Mutating an antibody Fv against HypA

The target was the hydrogenase maturation factor HypA from a Nitrospinota bacterium.

Target sequence: MHELAVAQSMMAVVMENAAANNAKKITRIELVVGKLAGVVPDALRFCFETLKEETIAKDAALIIHEVAATAHCATCNLEREVGLYDYFCPTCEGPVFPKGGDELNVKDIEIE

Starting Fv, numbered sequentially along each chain: VH: QVQLQESGPGLVKPSETLSLTCTVSGYPTILFAYFGWIRQPPGKGLEWIGSIYTAGGTYYNPSLKTRVTISVDTSKNQFSLKLSSVTAADTAVYYCARLSRSLENLSNIHNLYIDIWGQGTMVTVSS VL: QSALTQPPSASGSPGQSVTISCTGTSSDIGGSSSVSWYQQHPGKAPKLMIYEDSNRSSGVPDRFSGSKSGNTASLTVSGLQAEDEADYYCSSLTSDGIWVFGGGTKLTVL

Backbone model:
Amino acid sequence: MHELAVAQSMMAVVMENAAANNAKKITRIELVVGKLAGVVPDALRFCFETLKEETIAKDAALIIHEVAATAHCATCNLEREVGLYDYFCPTCEGPVFPKGGDELNVKDIEIE
Amino acid sequence: QVQLQESGPGLVKPSETLSLTCTVSGYPTILFAYFGWIRQPPGKGLEWIGSIYTAGGTYYNPSLKTRVTISVDTSKNQFSLKLSSVTAADTAVYYCARLSRSLENLSNIHNLYIDIWGQGTMVTVSS
Amino acid sequence: QSALTQPPSASGSPGQSVTISCTGTSSDIGGSSSVSWYQQHPGKAPKLMIYEDSNRSSGVPDRFSGSKSGNTASLTVSGLQAEDEADYYCSSLTSDGIWVFGGGTKLTVL
Repeated sequence: MHELAVAQSMMAVVMENAAANNAKKITRIELVVGKLAGVVPDALRFCFETLKEETIAKDAALIIHEVAATAHCATCNLEREVGLYDYFCPTCEGPVFPKGGDELNVKDIEIE
Repeated sequence: QVQLQESGPGLVKPSETLSLTCTVSGYPTILFAYFGWIRQPPGKGLEWIGSIYTAGGTYYNPSLKTRVTISVDTSKNQFSLKLSSVTAADTAVYYCARLSRSLENLSNIHNLYIDIWGQGTMVTVSS
Repeated sequence: QSALTQPPSASGSPGQSVTISCTGTSSDIGGSSSVSWYQQHPGKAPKLMIYEDSNRSSGVPDRFSGSKSGNTASLTVSGLQAEDEADYYCSSLTSDGIWVFGGGTKLTVL
């Protein structure tokens, strides 16, 4: 499961940060997940709920910020919000080139 | 502060197994952490031996893969190195290390760097 | 043997700048892999200086900088000081998860 590997990577980042700050408890983890990142937020949340058991993150809230991608159509000179399979400008049917939306990172960690 | 300390015999006979333990302090548990072993023969450069993700798998230097085992004991916050069939060429300072990774891309599990080194322990292979 | 090539030595006078190169391939430095740099004084463990090509580790002076272009990474030490005399190692992690080090560069402050 791709989301399990992502959740394991997240836990590594979170635990490293907790150790660096001598944290006793993790209360909140904020992620940024782009719509083009290929990650299903609900599946990622399920993986986190499984991995957090018996850790200092067991009571942590996981906040997932979904981020849209945009694409520039040079023909129309327009910015468009795009999904994973949007390859063409809806106005001129020319190709578009996405920018952003592939984010997959830890934004913030709150600790006690 | 996170600290790493190597321990184990400083002298190992040829053909025997070199065995080292790294004790990690400053973590409540070392589960979900990346660690590694690096060695440096006297007067020579650094050589990566292998790495471990404590909730997952191991990666080994191909030149050592048939002789090396890295394992973890999360109940003791320790990870270990075993290197079998040693020769004089295995004489080196051995470092345990913590590996850190980027906050910027969780899907790139190979984007690691060594942010904390142990003090190192000299292991001599001699009759 | 090392997959990354460094000059065996480099030198400069106090206050000058020195650049140490680290050359690899498209499968390590040239790919999406991140380069790190380590300083080692005699008899001591290495210390992380630069990670992810150009980020300074905590407590590293801003006169240390890293960059990468193509298959070559560079460590630049500006405003050389006597304590900068040490061995410097680059490293990269390949797409196959293999960790490679450069052979090391002995930096001498004249």

Nothing was measured at the bench; every structure and every effect on binding came from computation.

Candidate 1. The variant with heavy P28M and R101M was predicted to bind less tightly than the template, initially the starting Fv. Heavy P28 in CDR-H1 had grazed target I56, while heavy R101 in CDR-H3 had hydrogen-bonded to target S9 and rested against V13. Methionine could not offer arginine's polar tip, but with no reliable pose, neither mutation could be singled out.

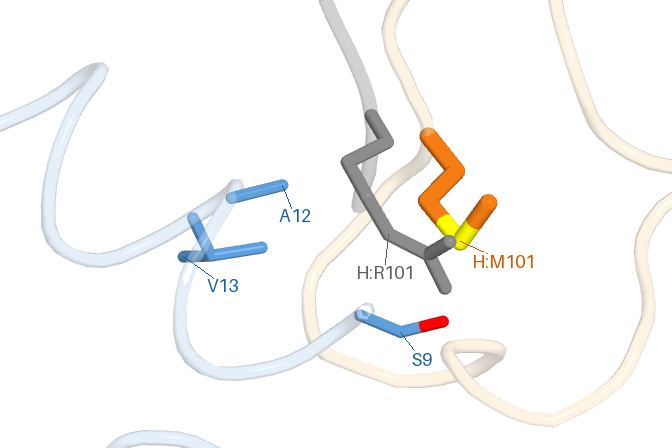
Heavy R101M with target S9, A12 and V13, showing the old side chain in gray, the new in orange and the target in blue. In every panel, a dashed line is a polar contact in that particular model; the discussion ignores those that don't recur across predictions.

Candidate 2. Next came heavy G26I with S100Y, and this binder was modelled as binding more weakly. Heavy G26 in CDR-H1 had skimmed target A19, and heavy S100 in CDR-H3 had hydrogen-bonded to target E16. Both mutations added considerable bulk, so crowding was plausible, though the variant could not be placed with confidence.

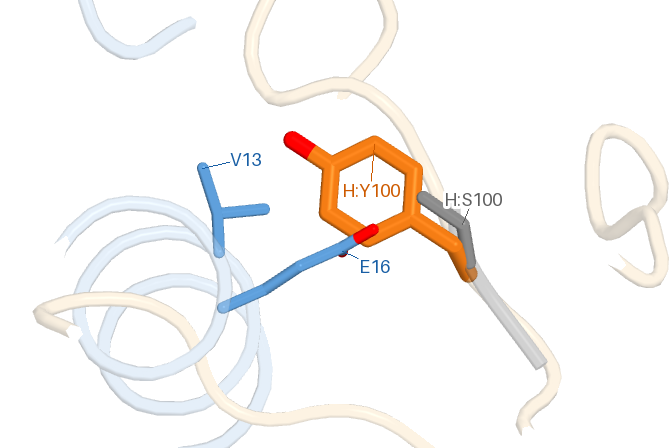
Heavy S100Y, laid onto the earlier design's pose, with target V13 and E16.

Candidate 3. With heavy R98F and L106V, both in CDR-H3, predicted binding got worse. Heavy R98 had formed a salt bridge with target E16. Heavy L106 had nestled among target V6, S9, M10, L104, N105 and V106, its backbone hydrogen-bonding to S9 and L104. No dependable pose emerged; the lost charge, the shorter side chain or both could have mattered.

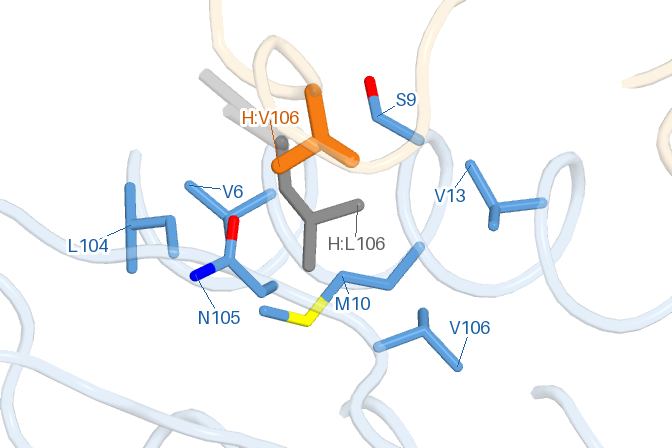
Heavy L106V with target V6, S9, M10, V13, L104, N105 and V106.

Candidate 4. For heavy Y27H with N105M, the computed result was a loss in binding relative to the template. Heavy Y27 in CDR-H1 had leaned on target A19, and heavy N105 in CDR-H3 had brushed target L104 and N105. A smaller, more polar ring might have covered alanine less well, but the pose was uncertain and the mutations inseparable.

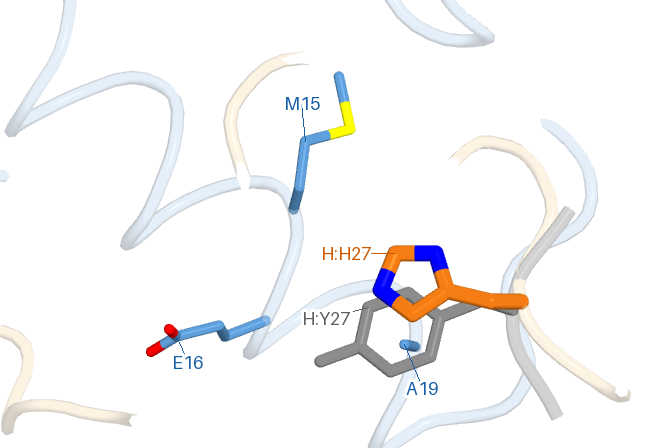
Heavy Y27H with target M15, E16 and A19.

Candidate 5. The complex bearing heavy S107R was predicted to be about as tight as the template's. This CDR-H3 serine had scarcely reached target L104, whereas arginine lay against it and hydrogen-bonded to the backbone of target D102. The cost of immobilizing a long, flexible side chain may have offset those contacts. The template stayed unchanged.

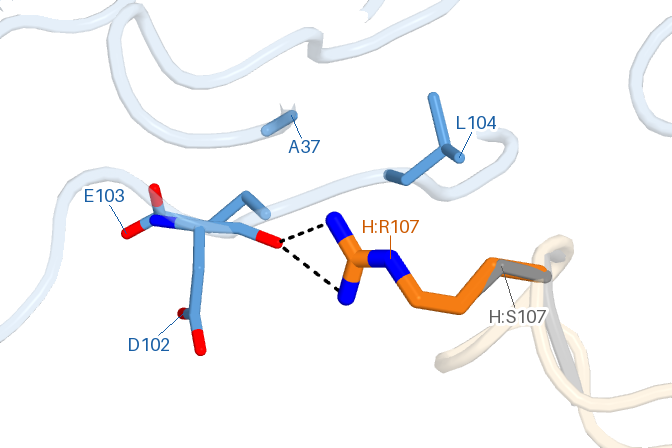
Heavy S107R with target A37, D102, E103 and L104.

Candidate 6. With heavy P28I alone, predicted engagement with the target faded. Proline had made only glancing contact with target I56, and the isoleucine variant had no trustworthy pose. Since methionine here had also accompanied a loss, proline's rigid ring may have helped shape CDR-H1.

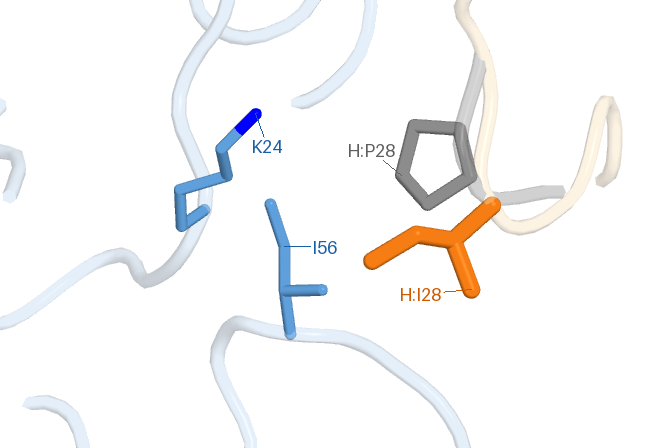
Heavy P28I with target K24 and I56.

Candidate 7. The heavy R98Y variant was predicted to bind less tightly than the template. Arginine had both lain against target E16 and paired with its charge, which neutral tyrosine could not do. Although the new pose was unresolved, this single mutation suggested that the salt bridge mattered.

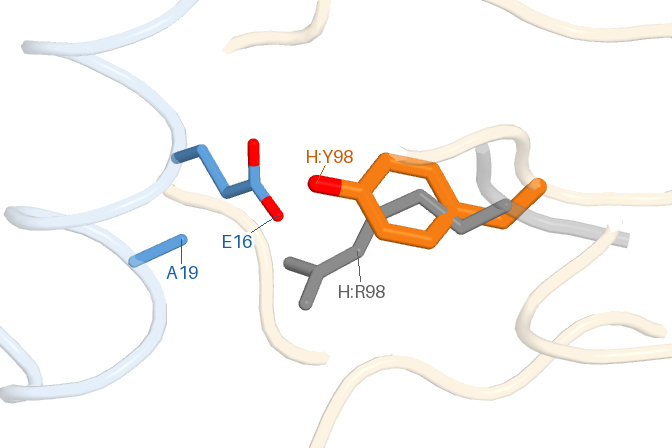
Heavy R98Y with target E16 and A19.

Candidate 8. Heavy L103P, in CDR-H3, gave a binder expected to bind more weakly. Leucine had touched target V13 while its backbone hydrogen-bonded to that of target V106. Proline lacks an amide hydrogen and restricts the chain, so it may have disrupted this pairing, though no firm pose showed it.

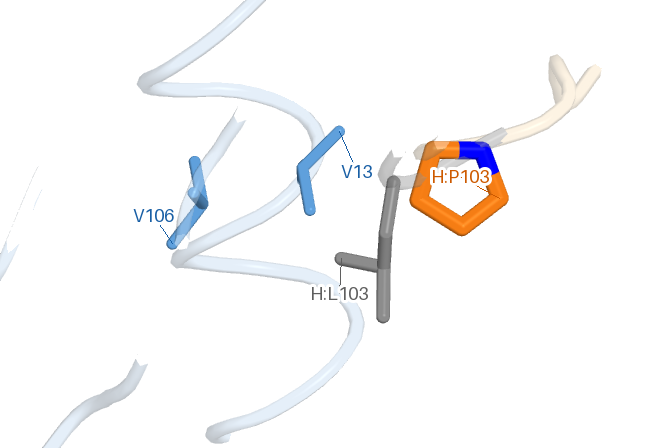
Heavy L103P with target V13 and V106.

Candidate 9. When it came to heavy L106W, modelled binding got worse. Leucine had fitted between the target helix bearing V6, S9 and M10 and the strand running from L104 to V106. Tryptophan yielded no convincing pose. With valine also appearing in a weaker design, this hollow seemed to want leucine's size and shape.

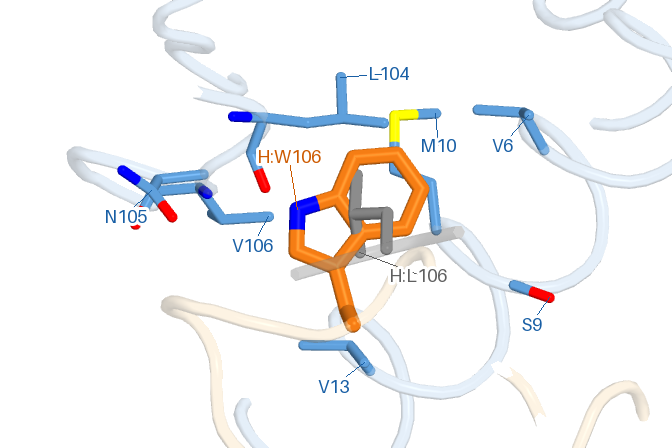
Heavy L106W with target V6, S9, M10, V13, L104, N105 and V106.

Candidate 10. For heavy R98N with N105T, the prediction was a loss in binding. Short, neutral asparagine could not reproduce the salt bridge to target E16, while threonine replaced a residue only lightly touching target L104 and N105. The placement was unreliable and the blame unassignable, but the result fitted the other replacements of heavy R98.

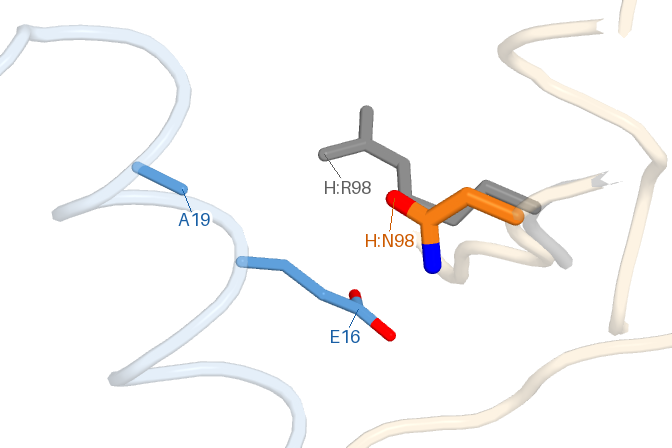
Heavy R98N with target E16 and A19.

Candidate 11. The complex bearing heavy Y53F, in CDR-H2, was predicted to be far tighter. Tyrosine had lain against target Q8 and hydrogen-bonded to its backbone; phenylalanine gave up that bond but contacted both Q8 and A12. In CDR-H3, heavy E104 gained contact with target N105, and heavy N105 gained a backbone hydrogen bond with target L104, while heavy R101 lost its bond to target S9. Removing the hydroxyl perhaps let the ring, and the whole interface, settle better. This became the template.

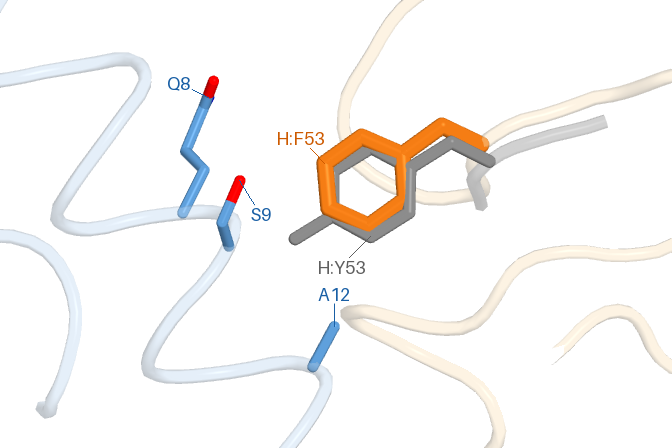
Heavy Y53F with target Q8, S9 and A12.

Candidate 12. With heavy F32Y, in CDR-H1, predicted engagement remained about steady. Tyrosine kept phenylalanine's contacts with target M11 and L51 and added a hydrogen bond to the L51 backbone, but heavy F53 lost touch with target A12. The two effects may have cancelled, and the mutation was not kept.

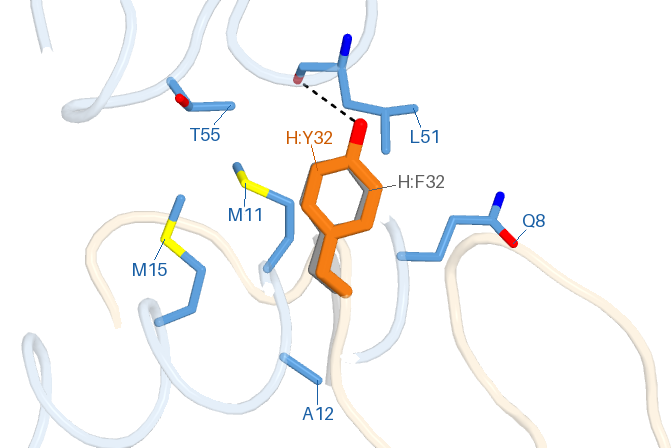
Heavy F32Y with target Q8, M11, A12, M15, L51 and T55.

Candidate 13. The variant with heavy L103A and I109N, both in CDR-H3, was predicted to bind more tightly than the template. Alanine shed leucine's packing against target V13 and V106 but kept the backbone hydrogen bond to V106. Heavy N109, like the isoleucine before it, only grazed target S9. These contacts did not explain the gain, and neither mutation was tested alone. Both entered the template.

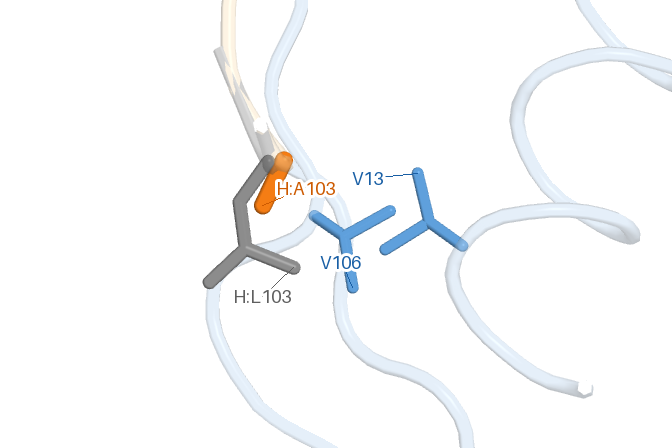
Heavy L103A with target V13 and V106.

Candidate 14. Heavy F53W gave a binder computed to bind more weakly. Tryptophan still contacted target Q8 and A12, but the backbone of heavy N105 lost a hydrogen bond to target N105. The larger ring may have shifted the binder slightly. Like tyrosine, it apparently suited this helix face less than compact, nonpolar phenylalanine did.

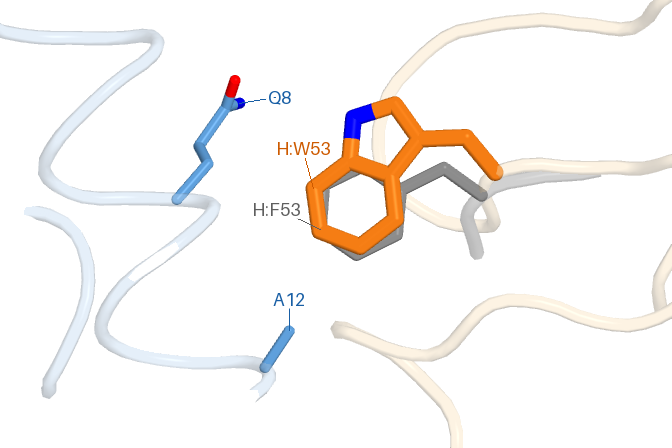
Heavy F53W with target Q8 and A12.

Candidate 15. With heavy A103R and E104K, predicted binding got far worse. Arginine reached target V13 but lost the backbone bond to V106, and lysine scarcely touched target N105, where glutamate had rested. Also gone were the heavy R98 salt bridge to target E16, the heavy R101 contact with target V13 and the heavy N105 backbone bond to target L104. Added bulk and positive charge may have dislodged CDR-H3, though the mutations' shares were unknown.

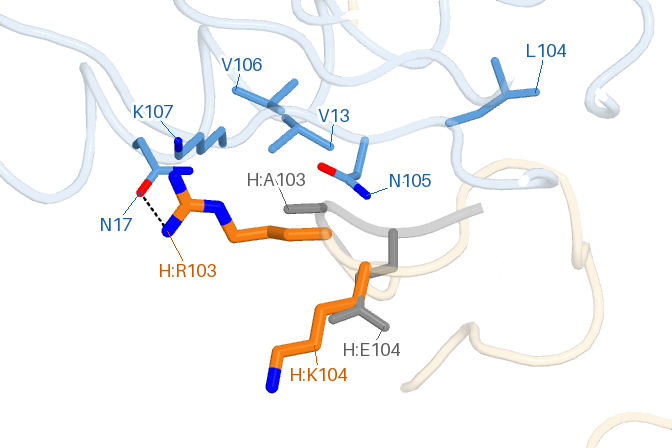
Heavy A103R and E104K with target V13, N17, L104, N105, V106 and K107.

Candidate 16. For heavy F53Y with S100Y, the computed result was a large loss in binding. One mutation restored the hydroxyl on the ring facing target Q8 and A12, reversing candidate 11; the other replaced the serine bonded to target E16, as in candidate 2. Either could have hurt, and no credible pose distinguished them.

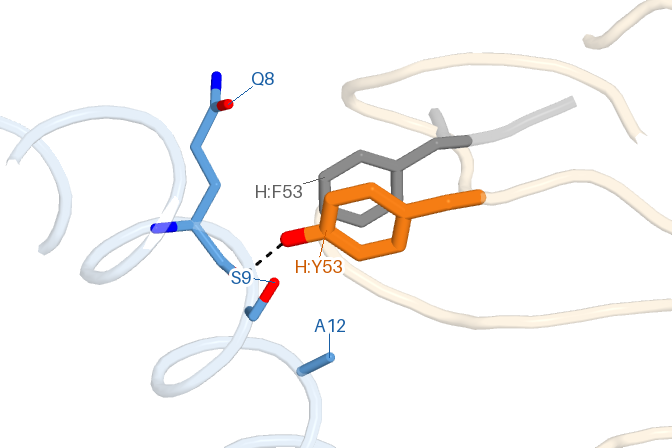
Heavy F53Y with target Q8, S9 and A12.

The best design overall was candidate 13, carrying heavy Y53F, L103A and I109N. It was predicted to bind far better than the starting Fv, with moderate confidence in its interface.

Final sequence: VH: QVQLQESGPGLVKPSETLSLTCTVSGYPTILFAYFGWIRQPPGKGLEWIGSIFTAGGTYYNPSLKTRVTISVDTSKNQFSLKLSSVTAADTAVYYCARLSRSAENLSNNHNLYIDIWGQGTMVTVSS VL: QSALTQPPSASGSPGQSVTISCTGTSSDIGGSSSVSWYQQHPGKAPKLMIYEDSNRSSGVPDRFSGSKSGNTASLTVSGLQAEDEADYYCSSLTSDGIWVFGGGTKLTVL

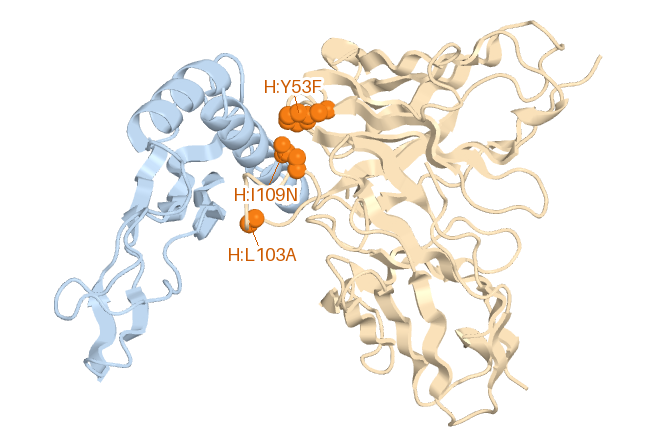
The whole final complex, with the target pale blue, the binder pale orange and side chains differing from the start as orange spheres.

The predictions favored a heavy chain that gripped both a target helix and a target strand. Along the helix, they favored phenylalanine at heavy 53 against target Q8 and A12, and positively charged heavy R98 at target E16, supported by the small hydroxyl side chain of heavy S100. Heavy Y27, F32 and Y34 supplied aromatic cover for target A19, M11 and M15, and A12, respectively, while heavy P28 met target I56. Along the strand, the backbones of heavy 103, 105 and 106 paired with target L104 to V106. Alanine sufficed at heavy 103, and leucine at heavy 106 filled the hollow between strand and helix.

The predictions argued against neutralizing heavy R98, resizing heavy L106, replacing heavy P28, putting proline at heavy 103, or using tyrosine or tryptophan at heavy 53. Arginine and lysine together at heavy 103 and 104 were also disfavored, as was tyrosine at heavy 100, though only ever in combination. Extra hydrogen bonds from heavy 32 or 107 brought no predicted gain.